# Supplementary Note: Sequence Changes in a Minibinder against a DUF695 Domain-Containing Protein

The target is a DUF695 domain-containing protein from Pseudomonadota.

Target sequence: MFKYLLSILILGVSFMTWSEETWSVGEAKIQGRPVVYKFINEFPDDSTRSKMEWLTVVSWKYDGSTNNGMPPKHVNELMIKLEDGLETIKGREGLYFDVYSATGNDLKEFVFYIADREIFMKQFNEALSGHEVYPIEVNFYQDKEWSDLKKLQADFGI

Starting minibinder sequence: MKIYNLDEYDTDEPALFVIKHVIGDQIFYTVIEGTRPVRNISSINFFNTLEEAAAYAVGEEDEFDNVYVIDPNDVGFTADDLREAYDAAKAAA

The two are predicted to dock like this:
Amino acid sequence: MFKYLLSILILGVSFMTWSEETWSVGEAKIQGRPVVYKFINEFPDDSTRSKMEWLTVVSWKYDGSTNNGMPPKHVNELMIKLEDGLETIKGREGLYFDVYSATGNDLKEFVFYIADREIFMKQFNEALSGHEVYPIEVNFYQDKEWSDLKKLQADFGI
Amino acid sequence: MKIYNLDEYDTDEPALFVIKHVIGDQIFYTVIEGTRPVRNISSINFFNTLEEAAAYAVGEEDEFDNVYVIDPNDVGFTADDLREAYDAAKAAA
């Protein structure tokens, strides 16, 4: 996969040694189409990673044909509602670790590492209870080394 | 609403960030809600034109005091460009 990498647009940099998450927004060109990434800059230590071995991809296909492959306003608002729902369970120890999202070419992917698939799906469904039904697919991949995040960070030069 | 190039003003308050994307022949804009330097990103919105991004920012003026422009491709996108579009969008509102 060839990504058309630009310099990191927004850097969250702490000048102090804090365990604070910072994020970047990156641009890529995939199969001739733009894709915007939002990704975490930190690579968690081994104690965190060893608890969360399941790469989890929540995929949302949409019609971006009038918007450069990006979600139209009303679709993007629903995606933000999904993210807000997941925020309500964020910080439960070992449940999920939010690492990046990719938006473009008619596809939104929300990417996490999680500890346990069955527990995650229960909590994920509870967090979205009362929401509209989103056209999403959830897939799990074992990734003990966190190689997917490592590759993404390396592709953007961090 | 105060509009800055990214390094002109340092504050911890939530703000908007307007980014011009140039990828091949495609030009589009994102408007990000978050904090400097770029933390606590709560939303990313996508627009085909600067006019639309500026109109979004006008609609958010009651919630944010500051907007930052970001020109990652060094194509000459500045705070002055956003100011012009913002003022036009506000006059049309």
């Amino acid at each position: 996969m060839f990504k058309y990498l630009l310099s990191i647009l927004i850097l969250g940099v702490s000048f102090m040694t804090w365990s604070e998450e910072t994020w970047s927004v990156g641009e890529a060109k995939i199969q001739g189409r733009p894709v915007v990434y939002k990704f975490i800059n930190e690579f968690p230590d081994d104690s965190t990673r060893s608890k969360m071995e399941w790469l989890t991809v929540v995929s949302w296909k949409y019609d971006g044909s009038t918007n450069n492959g990006m979600p139209p306003k009303h679709v993007n608002e629903l995606m933000i509602k999904l993210e807000d729902g997941l925020e309500t369970i964020k910080g439960r120890e070992g449940l999920y670790f939010d690492v990046y999202s990719a938006t473009g070419n008619d596809l939104k992917e929300f990417v996490f590492y999680i500890a346990d698939r069955e527990i995650f799906m229960k909590q994920f469904n509870e967090a979205l209870s009362g929401h509209e039904v989103y056209p999403i697919e959830v897939n799990f991949y074992q990734d003990k080394e966190w190689s997917d995040l490592k590759k993404l960070q390396a592709d953007f030069g961090i | 609403m105060k509009i800055y190039n990214l390094d002109e003003y340092d504050t911890d308050e939530p703000a908007l960030f307007v980014i011009k994307h140039v990828i091949g022949d495609q030009i589009f804009y994102t408007v990000i809600e978050g904090t400097r330097p770029v933390r606590n990103i709560s939303s990313i919105n996508f627009f085909n034109t600067l006019e639309e991004a500026a109109a979004y920012a006008v609609g958010e003026e009651d919630e944010f005091d500051n907007v930052y422009v970001i020109d990652p491709n060094d194509v000459g996108f500045t705070a002055d460009d956003l100011r012009e579009a913002y003022d036009a969008a506000k006059a049309a509102a």

Every structure and every binding outcome described here is computed by structure prediction; none is measured.

## Round 1: F46S and N48A

The affinity conferred by F46S with N48A is predicted to trail far behind that of the parent sequence, which stays unchanged. In the parent, Phe46 sits on the binder's fourth strand against the target's Val36, Met70, Pro71, Asn76 and Thr103. Asn48, in the loop that follows, hydrogen-bonds to the target's Asn67 and Asn68 and to the backbone of its Thr66. With both mutations, the model no longer places the binder reliably. A likely reason is that serine is too small and polar to replace the phenylalanine ring, while alanine cannot make asparagine's side-chain hydrogen bonds. The two effects are not separated.

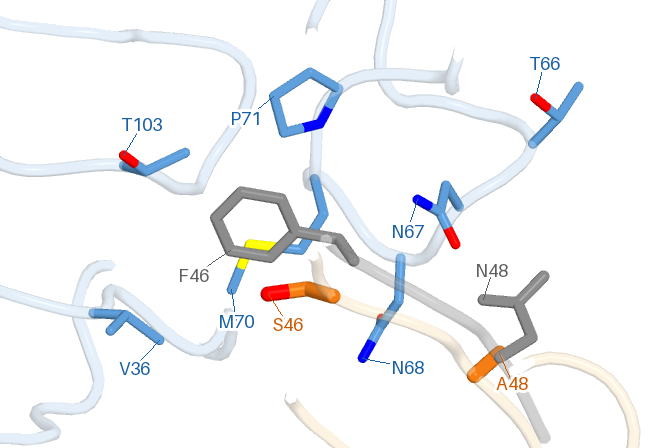
Close-up of F46S and N48A, with the old side chains in gray, the new ones in orange, and the target's Val36, Thr66, Asn67, Asn68, Met70, Pro71 and Thr103 in blue. The close-ups each come from a single predicted structure, whose polar contacts are dashed; the description keeps to bonds found in a majority of the models.

## Round 2: P37G, F46Y and D81T

Together, P37G, F46Y and D81T seem to enhance affinity in the model, and all three are carried forward in a new parent sequence. Tyr46 keeps every target contact of Phe46 and adds a hydrogen bond to the target's Thr103. In the loop at position 37, proline's contacts with the target's Leu11 and Gly12 give way to a faint touch on Phe15. Position 81, on the second helix, has no steady target contact before or after. Elsewhere, the binder's Phe17 gains the target's Leu11, and its Arg39 loses Thr22. The added hydroxyl of tyrosine plausibly helps, but the gain belongs to the set of three.

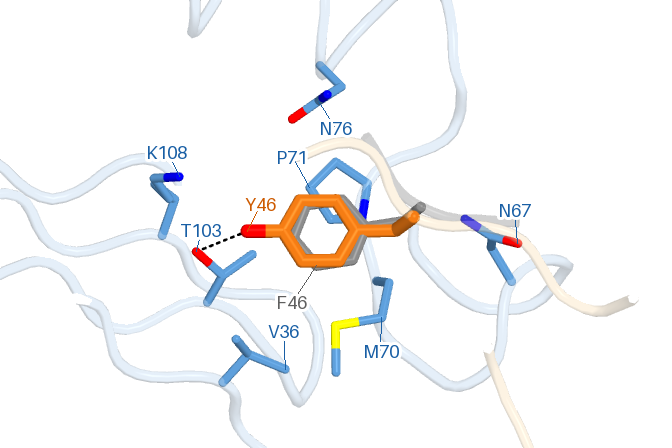
Close-up of F46Y with the target's Val36, Asn67, Met70, Pro71, Asn76, Thr103 and Lys108.

## Round 3: R36K and I44F

As far as predicted binding to the target goes, R36K with I44F is neutral, so the parent sequence stays. Position 36 is a loop residue without steady target contact, as arginine or as lysine. On strand four, Ile44 touches the target's Lys38, and its backbone hydrogen-bonds to Asn76. Phe44 appears in a different pose, touching the target's Val25, Val36, Tyr37 and Lys38, with its backbone now bonded to Glu83. The larger ring probably finds more nonpolar surface, but the changed pose yields no clear net gain.

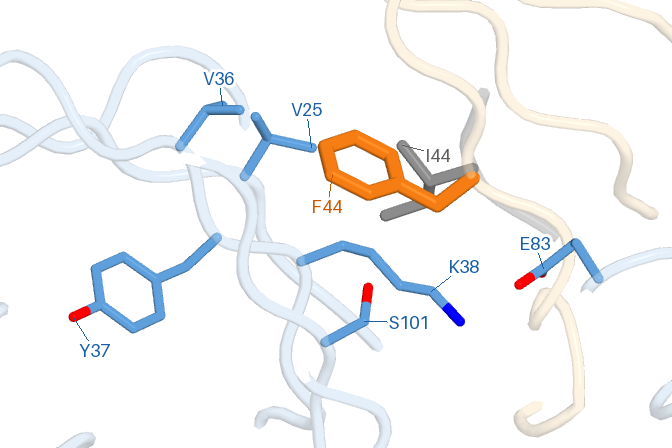
Close-up of I44F, with the old binder laid onto the new pose, and the target's Val25, Val36, Tyr37, Lys38, Glu83 and Ser101.

## Round 4: I23V and V38D

Introducing I23V and V38D is expected to lower binding to the target, and the parent sequence is kept. Ile23, on strand two, lies against the target's Glu27, Lys29 and Pro34, and Val23 still reaches all three. In the loop at position 38, valine grazes the target's Gly12 and Phe15, whereas aspartate grazes Thr22 and Trp23 in a different pose. The likelier problem is a negative charge placed beside a largely nonpolar patch, although the smaller valine at position 23 may contribute.

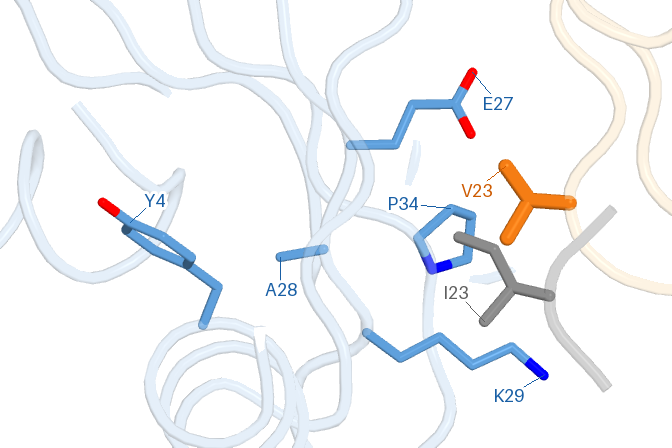
Close-up of I23V with the target's Tyr4, Glu27, Ala28, Lys29 and Pro34.

## Round 5: I32F, G37W and Y46R

In the event of I32F, G37W and Y46R, affinity for the target will probably decrease by a large margin, and the parent sequence remains. Before the change, Ile32 on strand three rests on the target's Leu11 and Val25, and Gly37 has only slight contact with Phe15. Tyr46 lies against the target's Val36, Met70, Pro71, Asn76 and Thr103, with a hydrogen bond to Thr103. Afterward, no reliable placement emerges for any of the three. Arginine's charge probably suits the nonpolar part of the Tyr46 site poorly, but the bulkier residues at 32 and 37 could also share the blame.

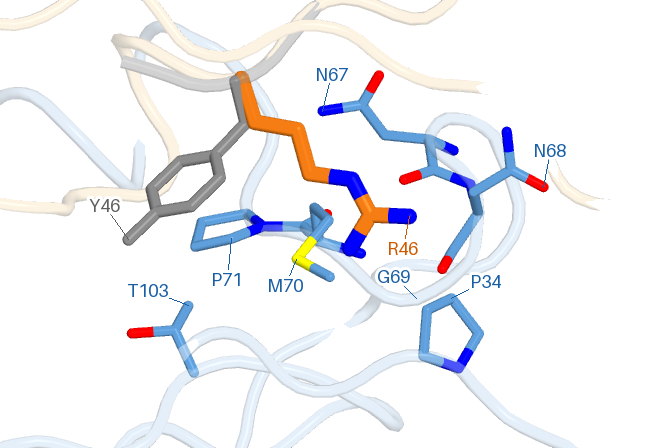
Close-up of Y46R, with the variant laid onto the earlier design's pose, and the target's Pro34, Asn67, Asn68, Gly69, Met70, Pro71 and Thr103.

## Round 6: G37L and I41Y

The affinity conferred by G37L with I41Y is predicted to trail that of the parent sequence, which is retained. Ile41, a loop residue, nestles against the target's Trp23 and Lys38, and its backbone hydrogen-bonds to Lys38. Tyr41 keeps only a light touch on Lys38. Leu37 merely brushes the target's Val13 and Ser14, where glycine brushed Phe15. The binder's Phe17 also loses the target's Leu11, and its Ser43 loses Ile80. The larger, more polar tyrosine probably fits less well than isoleucine at position 41.

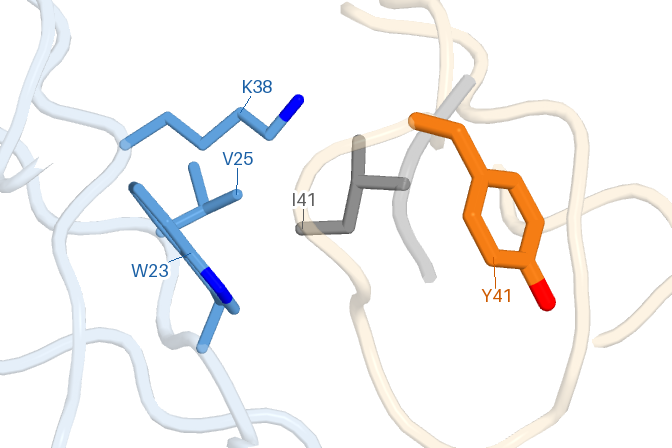
Close-up of I41Y with the target's Trp23, Val25 and Lys38.

## Round 7: F28I and Y46A

F28I and Y46A together seem to diminish affinity sharply in the model, leaving the parent sequence in place. Phe28, on strand three, and Tyr46, on strand four, both lie against the target's Val36 and Met70. Phe28 also touches Pro34, while Tyr46 adds Pro71, Asn76 and Thr103, with a hydrogen bond to Thr103. With both rings gone, the model finds no dependable arrangement. The probable reason is the loss of aromatic surface from one shared patch, though the pair does not show which ring matters more.

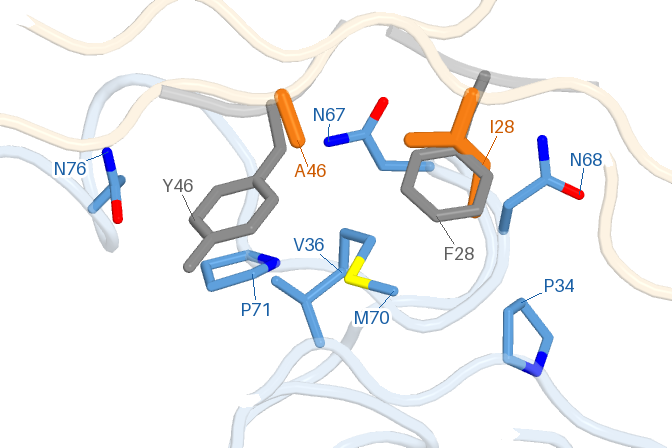
Close-up of Y46A and F28I, with the variant laid onto the earlier design's pose, and the target's Pro34, Val36, Asn67, Asn68, Met70, Pro71 and Asn76.

## Round 8: G37Y and N73E

As far as predicted binding to the target goes, G37Y with N73E is neutral, and the parent sequence stands. In a shifted pose, Tyr37 rests on the target's Phe15, which Gly37 hardly reached. In the loop at position 73, asparagine's hydrogen bond to the target's Glu27 is replaced by glutamate's salt bridge with Lys3. Glu73 also sits close to Glu27, and like charges repel. That cost probably offsets the new contacts, which include the binder's Ile70 on the target's Leu6 and Pro72 on Leu5. The binder's Phe17 loses Leu11, and its Ile44 loses Lys38.

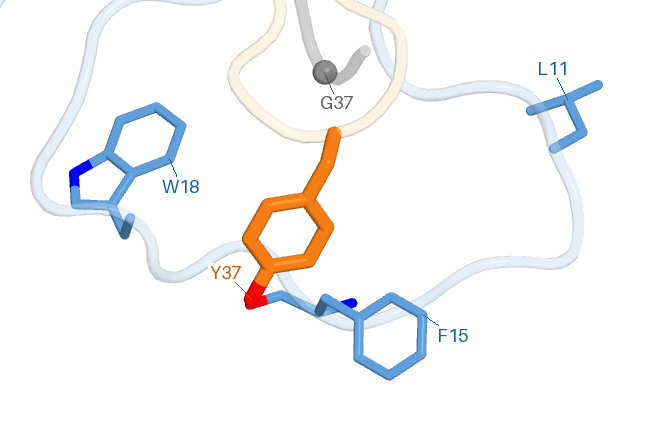
Close-up of G37Y with the target's Leu11, Phe15 and Trp18.

## Round 9: L6R and G37R

Introducing L6R and G37R is expected to lower binding to the target greatly, and the parent sequence is kept. Leu6 and Gly37 are loop residues with only slight contacts, to the target's Ile10 and Phe15 respectively. The arginines form salt bridges, Arg6 with the target's Glu20 and Arg37 with Glu21. The pose shifts, however: the binder's Gln26 loses Pro34, its Ile32 loses Val25, and its Phe17 exchanges Leu11 for Glu20 and Trp23. The new charge pairs probably do not repay the contacts lost elsewhere.

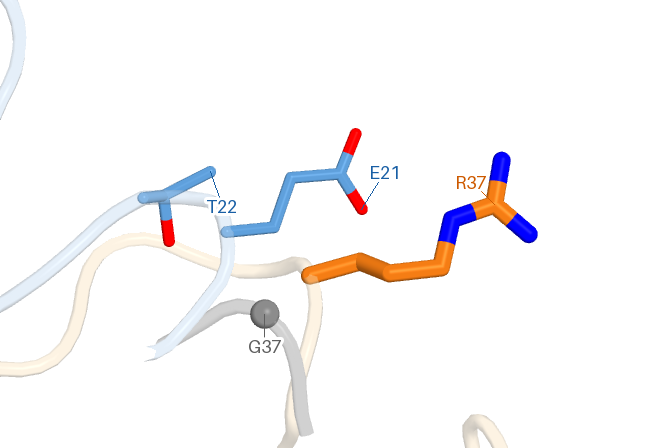
Close-up of G37R, with the old binder laid onto the new pose, and the target's Glu21 and Thr22.

## Round 10: L6G, I19V and R39L

In the event of L6G, I19V and R39L, affinity for the target will probably stay put, so the parent sequence does not change. Leu6 goes from a slight touch on the target's Ile10 to no steady contact as glycine. On strand two, Ile19 grazes the target's Val25, and Val19 grazes Leu5 instead. Arg39, in a loop, has faint contacts around the target's Trp18 and Trp23, whereas Leu39 rests on Glu87. The shifted pose loses the hydrogen bond from the binder's Asn73 to Glu27, but Phe17 gains the target's Leu6 and Ile8. These exchanges appear to balance.

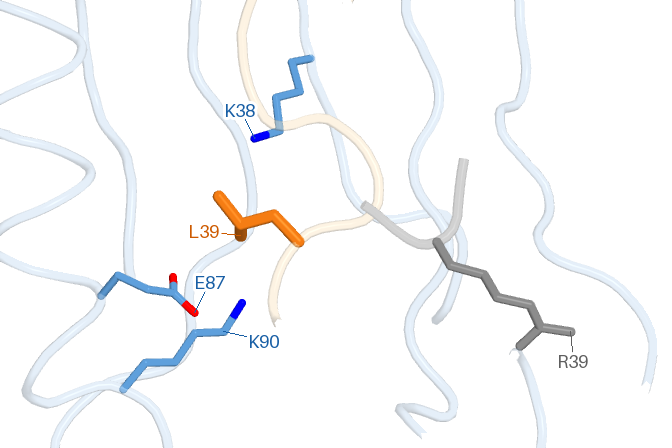
Close-up of R39L, with the old binder laid onto the new pose, and the target's Lys38, Glu87 and Lys90.

## Round 11: Y46R and I70L

The affinity conferred by Y46R with I70L is predicted to trail far behind that of the parent sequence, which stays. Tyr46 again gives up its contacts with the target's Val36, Met70, Pro71, Asn76 and Thr103, including the hydrogen bond to Thr103. Ile70, on strand five, starts out against the target's Leu11. Neither replacement settles into a trustworthy position. Since leucine resembles isoleucine in size and polarity, the charged arginine is the likelier cause, but the round does not test it alone.

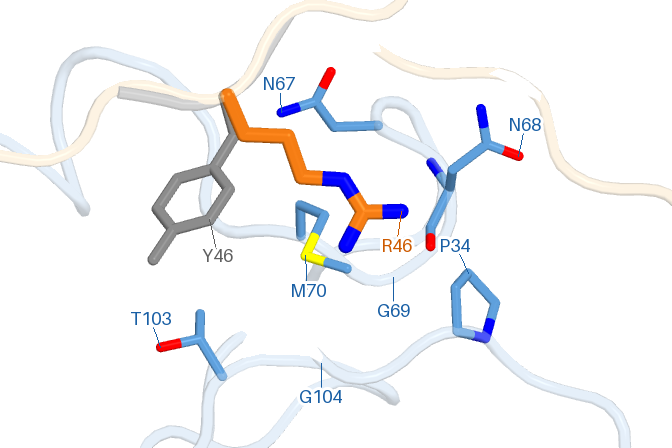
Close-up of Y46R, with the variant laid onto the earlier design's pose, and the target's Pro34, Asn67, Asn68, Gly69, Met70, Thr103 and Gly104.

## Round 12: I19L and I44Y

I19L and I44Y together seem to diminish affinity strongly in the model, and the parent sequence is retained. Locally, the contacts look richer: Leu19 rests on the target's Val25, which Ile19 only grazed, and Tyr44 touches Val36 and Lys38 and hydrogen-bonds to Thr103. Yet the backbone hydrogen bond from position 44 to the target's Asn76 is gone, and the pose shifts. The binder's Phe17 loses Leu11, its Gln26 loses Pro34 and its Ile32 loses Val25. The contacts at the mutated positions do not explain the result; the losses elsewhere may.

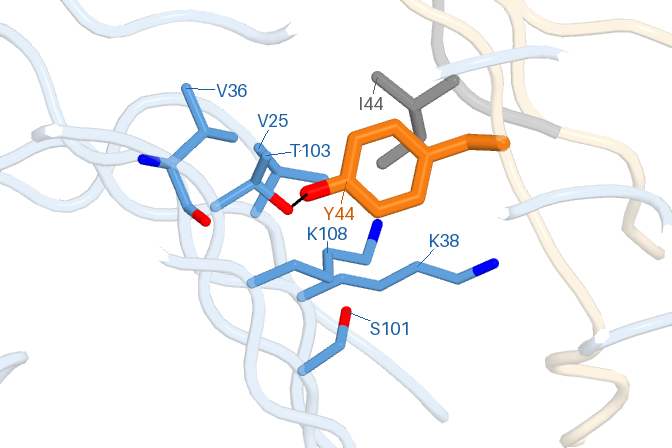
Close-up of I44Y with the target's Val25, Val36, Lys38, Ser101, Thr103 and Lys108.

## Round 13: R36P and I41R

As far as predicted binding to the target goes, R36P with I41R is detrimental, and the parent sequence remains. Pro36 brushes the target's Glu21, where arginine had no steady contact. Ile41 gives up the target's Trp23 and Lys38, along with its backbone hydrogen bond to Lys38. Arg41 instead forms a salt bridge with Glu87 in a different pose. A charged side chain is probably a poor substitute for a nonpolar one beside Trp23, even with a new ionic partner.

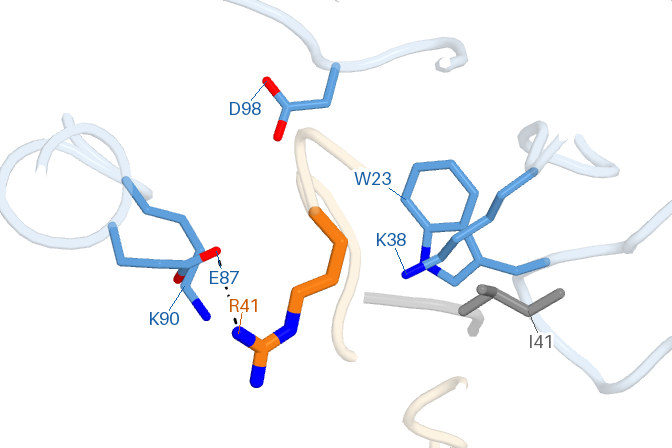
Close-up of I41R, with the old binder laid onto the new pose, and the target's Trp23, Lys38, Glu87, Lys90 and Asp98.

## Round 14: D10E and I44V

Introducing D10E and I44V is expected to lower binding to the target greatly, so the parent sequence is kept. Asp10, a loop residue, has a slight touch on the target's Phe15 that glutamate lacks. Val44 keeps the backbone hydrogen bond to the target's Asn76 but loses isoleucine's contact with Lys38. In the shifted pose, the binder's Phe17 also loses Leu11, and its Asn73 loses the hydrogen bond to Glu27. These changes look modest beside so large a predicted drop, and the contacts do not fully account for it.

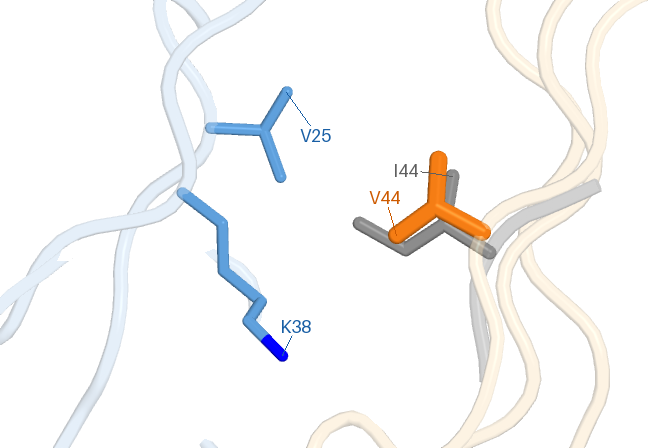
Close-up of I44V with the target's Val25 and Lys38.

## Round 15: Y56D and N73H

In the event of Y56D and N73H, affinity for the target will probably increase, and both mutations are carried forward in a new parent sequence. On the first helix, Tyr56 has no steady target contact, while Asp56 forms a salt bridge with the target's Lys73. His73 keeps asparagine's hydrogen bond to the target's Glu27 and lies against that residue as well. The binder's Ile44 loses its contact with Lys38. The new pairing of opposite charges at position 56 is a plausible source of the gain, though histidine may share in it.

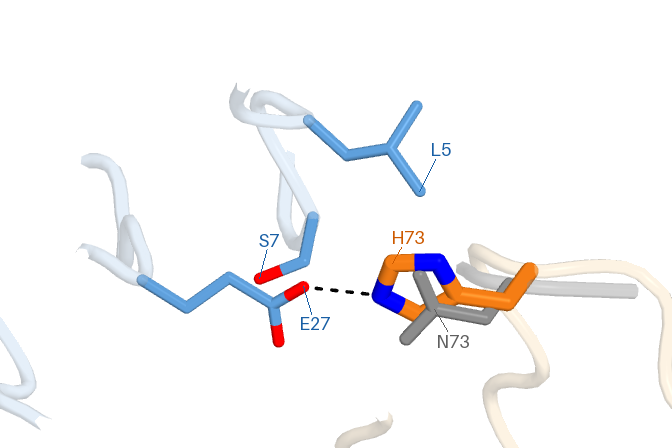
Close-up of N73H with the target's Leu5, Ser7 and Glu27.

## Round 16: Q26M and I70V

The affinity conferred by Q26M with I70V is predicted to equal that of the parent sequence, which stays as it is. On strand three, Gln26 touches the target's Pro34, and Met26 extends that contact to Lys29 and Arg33. On strand five, Val70 loses isoleucine's contact with the target's Ile8. The pose shifts, and the binder's Asn48 gains a hydrogen bond to Asn67. The extra reach of methionine is probably offset by the smaller valine.

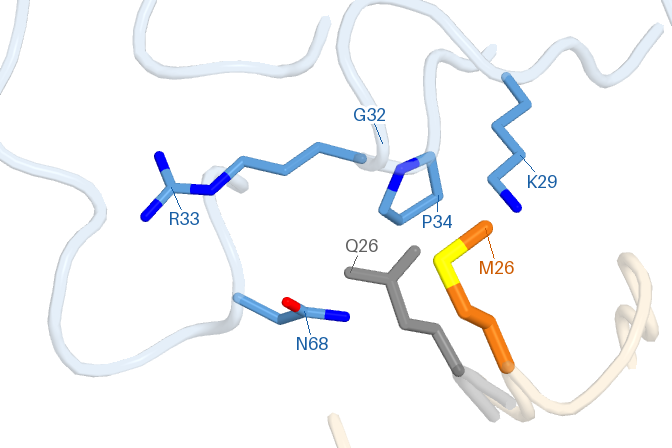
Close-up of Q26M with the target's Lys29, Gly32, Arg33, Pro34 and Asn68.

## Round 17: Q26A and V38F

Q26A and V38F together seem to enhance affinity in the model, and both enter a new parent sequence. Ala26 still touches the target's Pro34 despite its small size. In the loop at position 38, valine only grazes the target's Ile10, Trp18, Glu21 and Trp23. Phe38 lies firmly against Trp23 and Val25, and its backbone hydrogen-bonds to the backbone of Trp23. The binder's His21 also gains contact with Glu27, its Ile44 with Lys38, and its Asn48 a hydrogen bond to Asn68. A large aromatic side chain probably suits the nonpolar surface near Trp23.

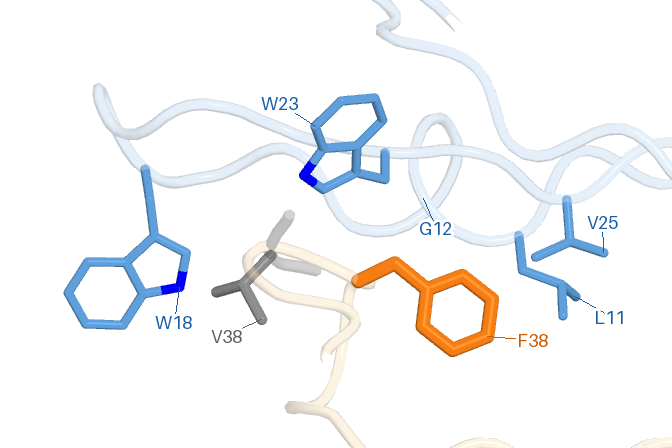
Close-up of V38F with the target's Leu11, Gly12, Trp18, Trp23 and Val25.

## Round 18: F38V and I70E

As far as predicted binding to the target goes, F38V with I70E is detrimental, and the parent sequence is retained. Val38 grazes the target's Thr22 and gives up phenylalanine's contacts with Trp23 and Val25, together with the backbone pairing to Trp23. Glu70 drops isoleucine's contact with the target's Leu11. As the pose shifts, the binder's Met1 gains Ala28, Asp155 and Phe156, but His21 loses Glu27, Ser43 loses Ile80, and Tyr46 loses a backbone hydrogen bond to Asn67. The likely reason is the loss of nonpolar surface at both mutated positions.

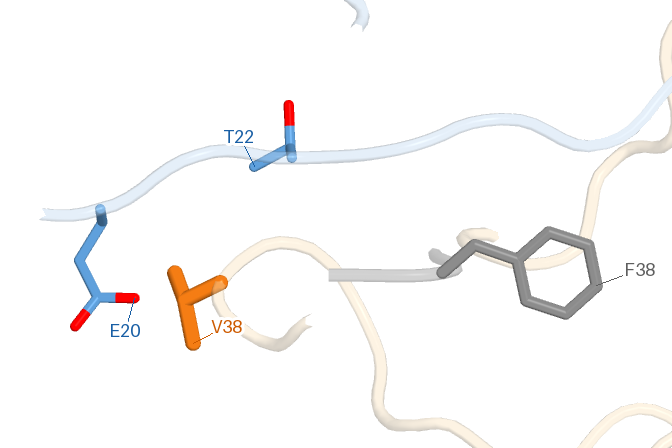
Close-up of F38V, with the old binder laid onto the new pose, and the target's Glu20 and Thr22.

## The Best Design

The overall best is the parent sequence from Round 17, which carries P37G, F46Y, D81T, Y56D, N73H, Q26A and V38F. It is predicted to bind far better than the starting design, and its modelled interface is confident.

Best minibinder sequence: MKIYNLDEYDTDEPALFVIKHVIGDAIFYTVIEGTRGFRNISSINYFNTLEEAAADAVGEEDEFDNVYVIDPHDVGFTADTLREAYDAAKAAA

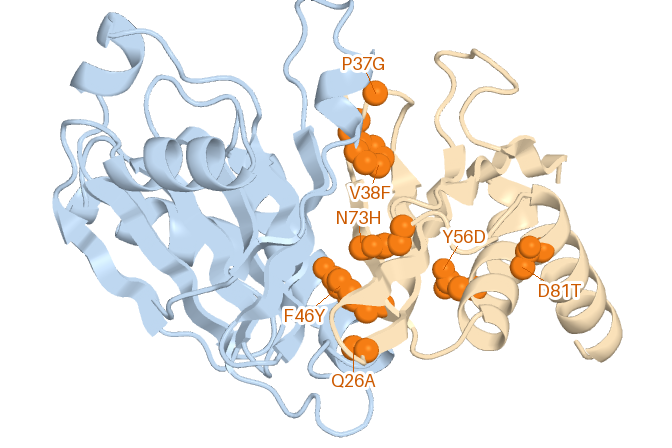
The whole complex, with the target in pale blue, the binder in pale orange, and the side chains that differ from the start shown as orange spheres.

## What This Target Wants from a Binder

The predictions favor an aromatic residue at binder position 46, against the target's Val36, Met70 and Pro71. Tyrosine adds a hydrogen bond to Thr103, while every set containing serine, alanine or arginine there fares far worse. Phe28 shares this patch and is best kept, although its only replacement comes together with the loss of Tyr46. Asn48 likewise merits keeping for its hydrogen bonds around Thr66 to Asn68.

Near the target's Trp23, the predictions favor phenylalanine at position 38 and isoleucine at position 41. Valine or aspartate at 38, and tyrosine or arginine at 41, all appear in sets that fare worse. At position 44, isoleucine is the safest choice: phenylalanine is tolerated, but the sets with tyrosine or valine fall far behind.

At the edges, charge and polarity can help when they meet a suitable partner. Aspartate at 56 faces Lys73, and histidine at 73 meets Glu27, though these two arrive together. Position 26 tolerates a small alanine against Pro34. Position 37 does well as glycine; tyrosine is tolerated there, while the sets with leucine, tryptophan or arginine lose ground.

The main things to avoid are charged side chains in nonpolar contact sites and new salt bridges bought with a shifted pose. Added local contacts do not guarantee a better prediction. Because every round combines mutations, these lessons remain inferences about positions, not isolated effects.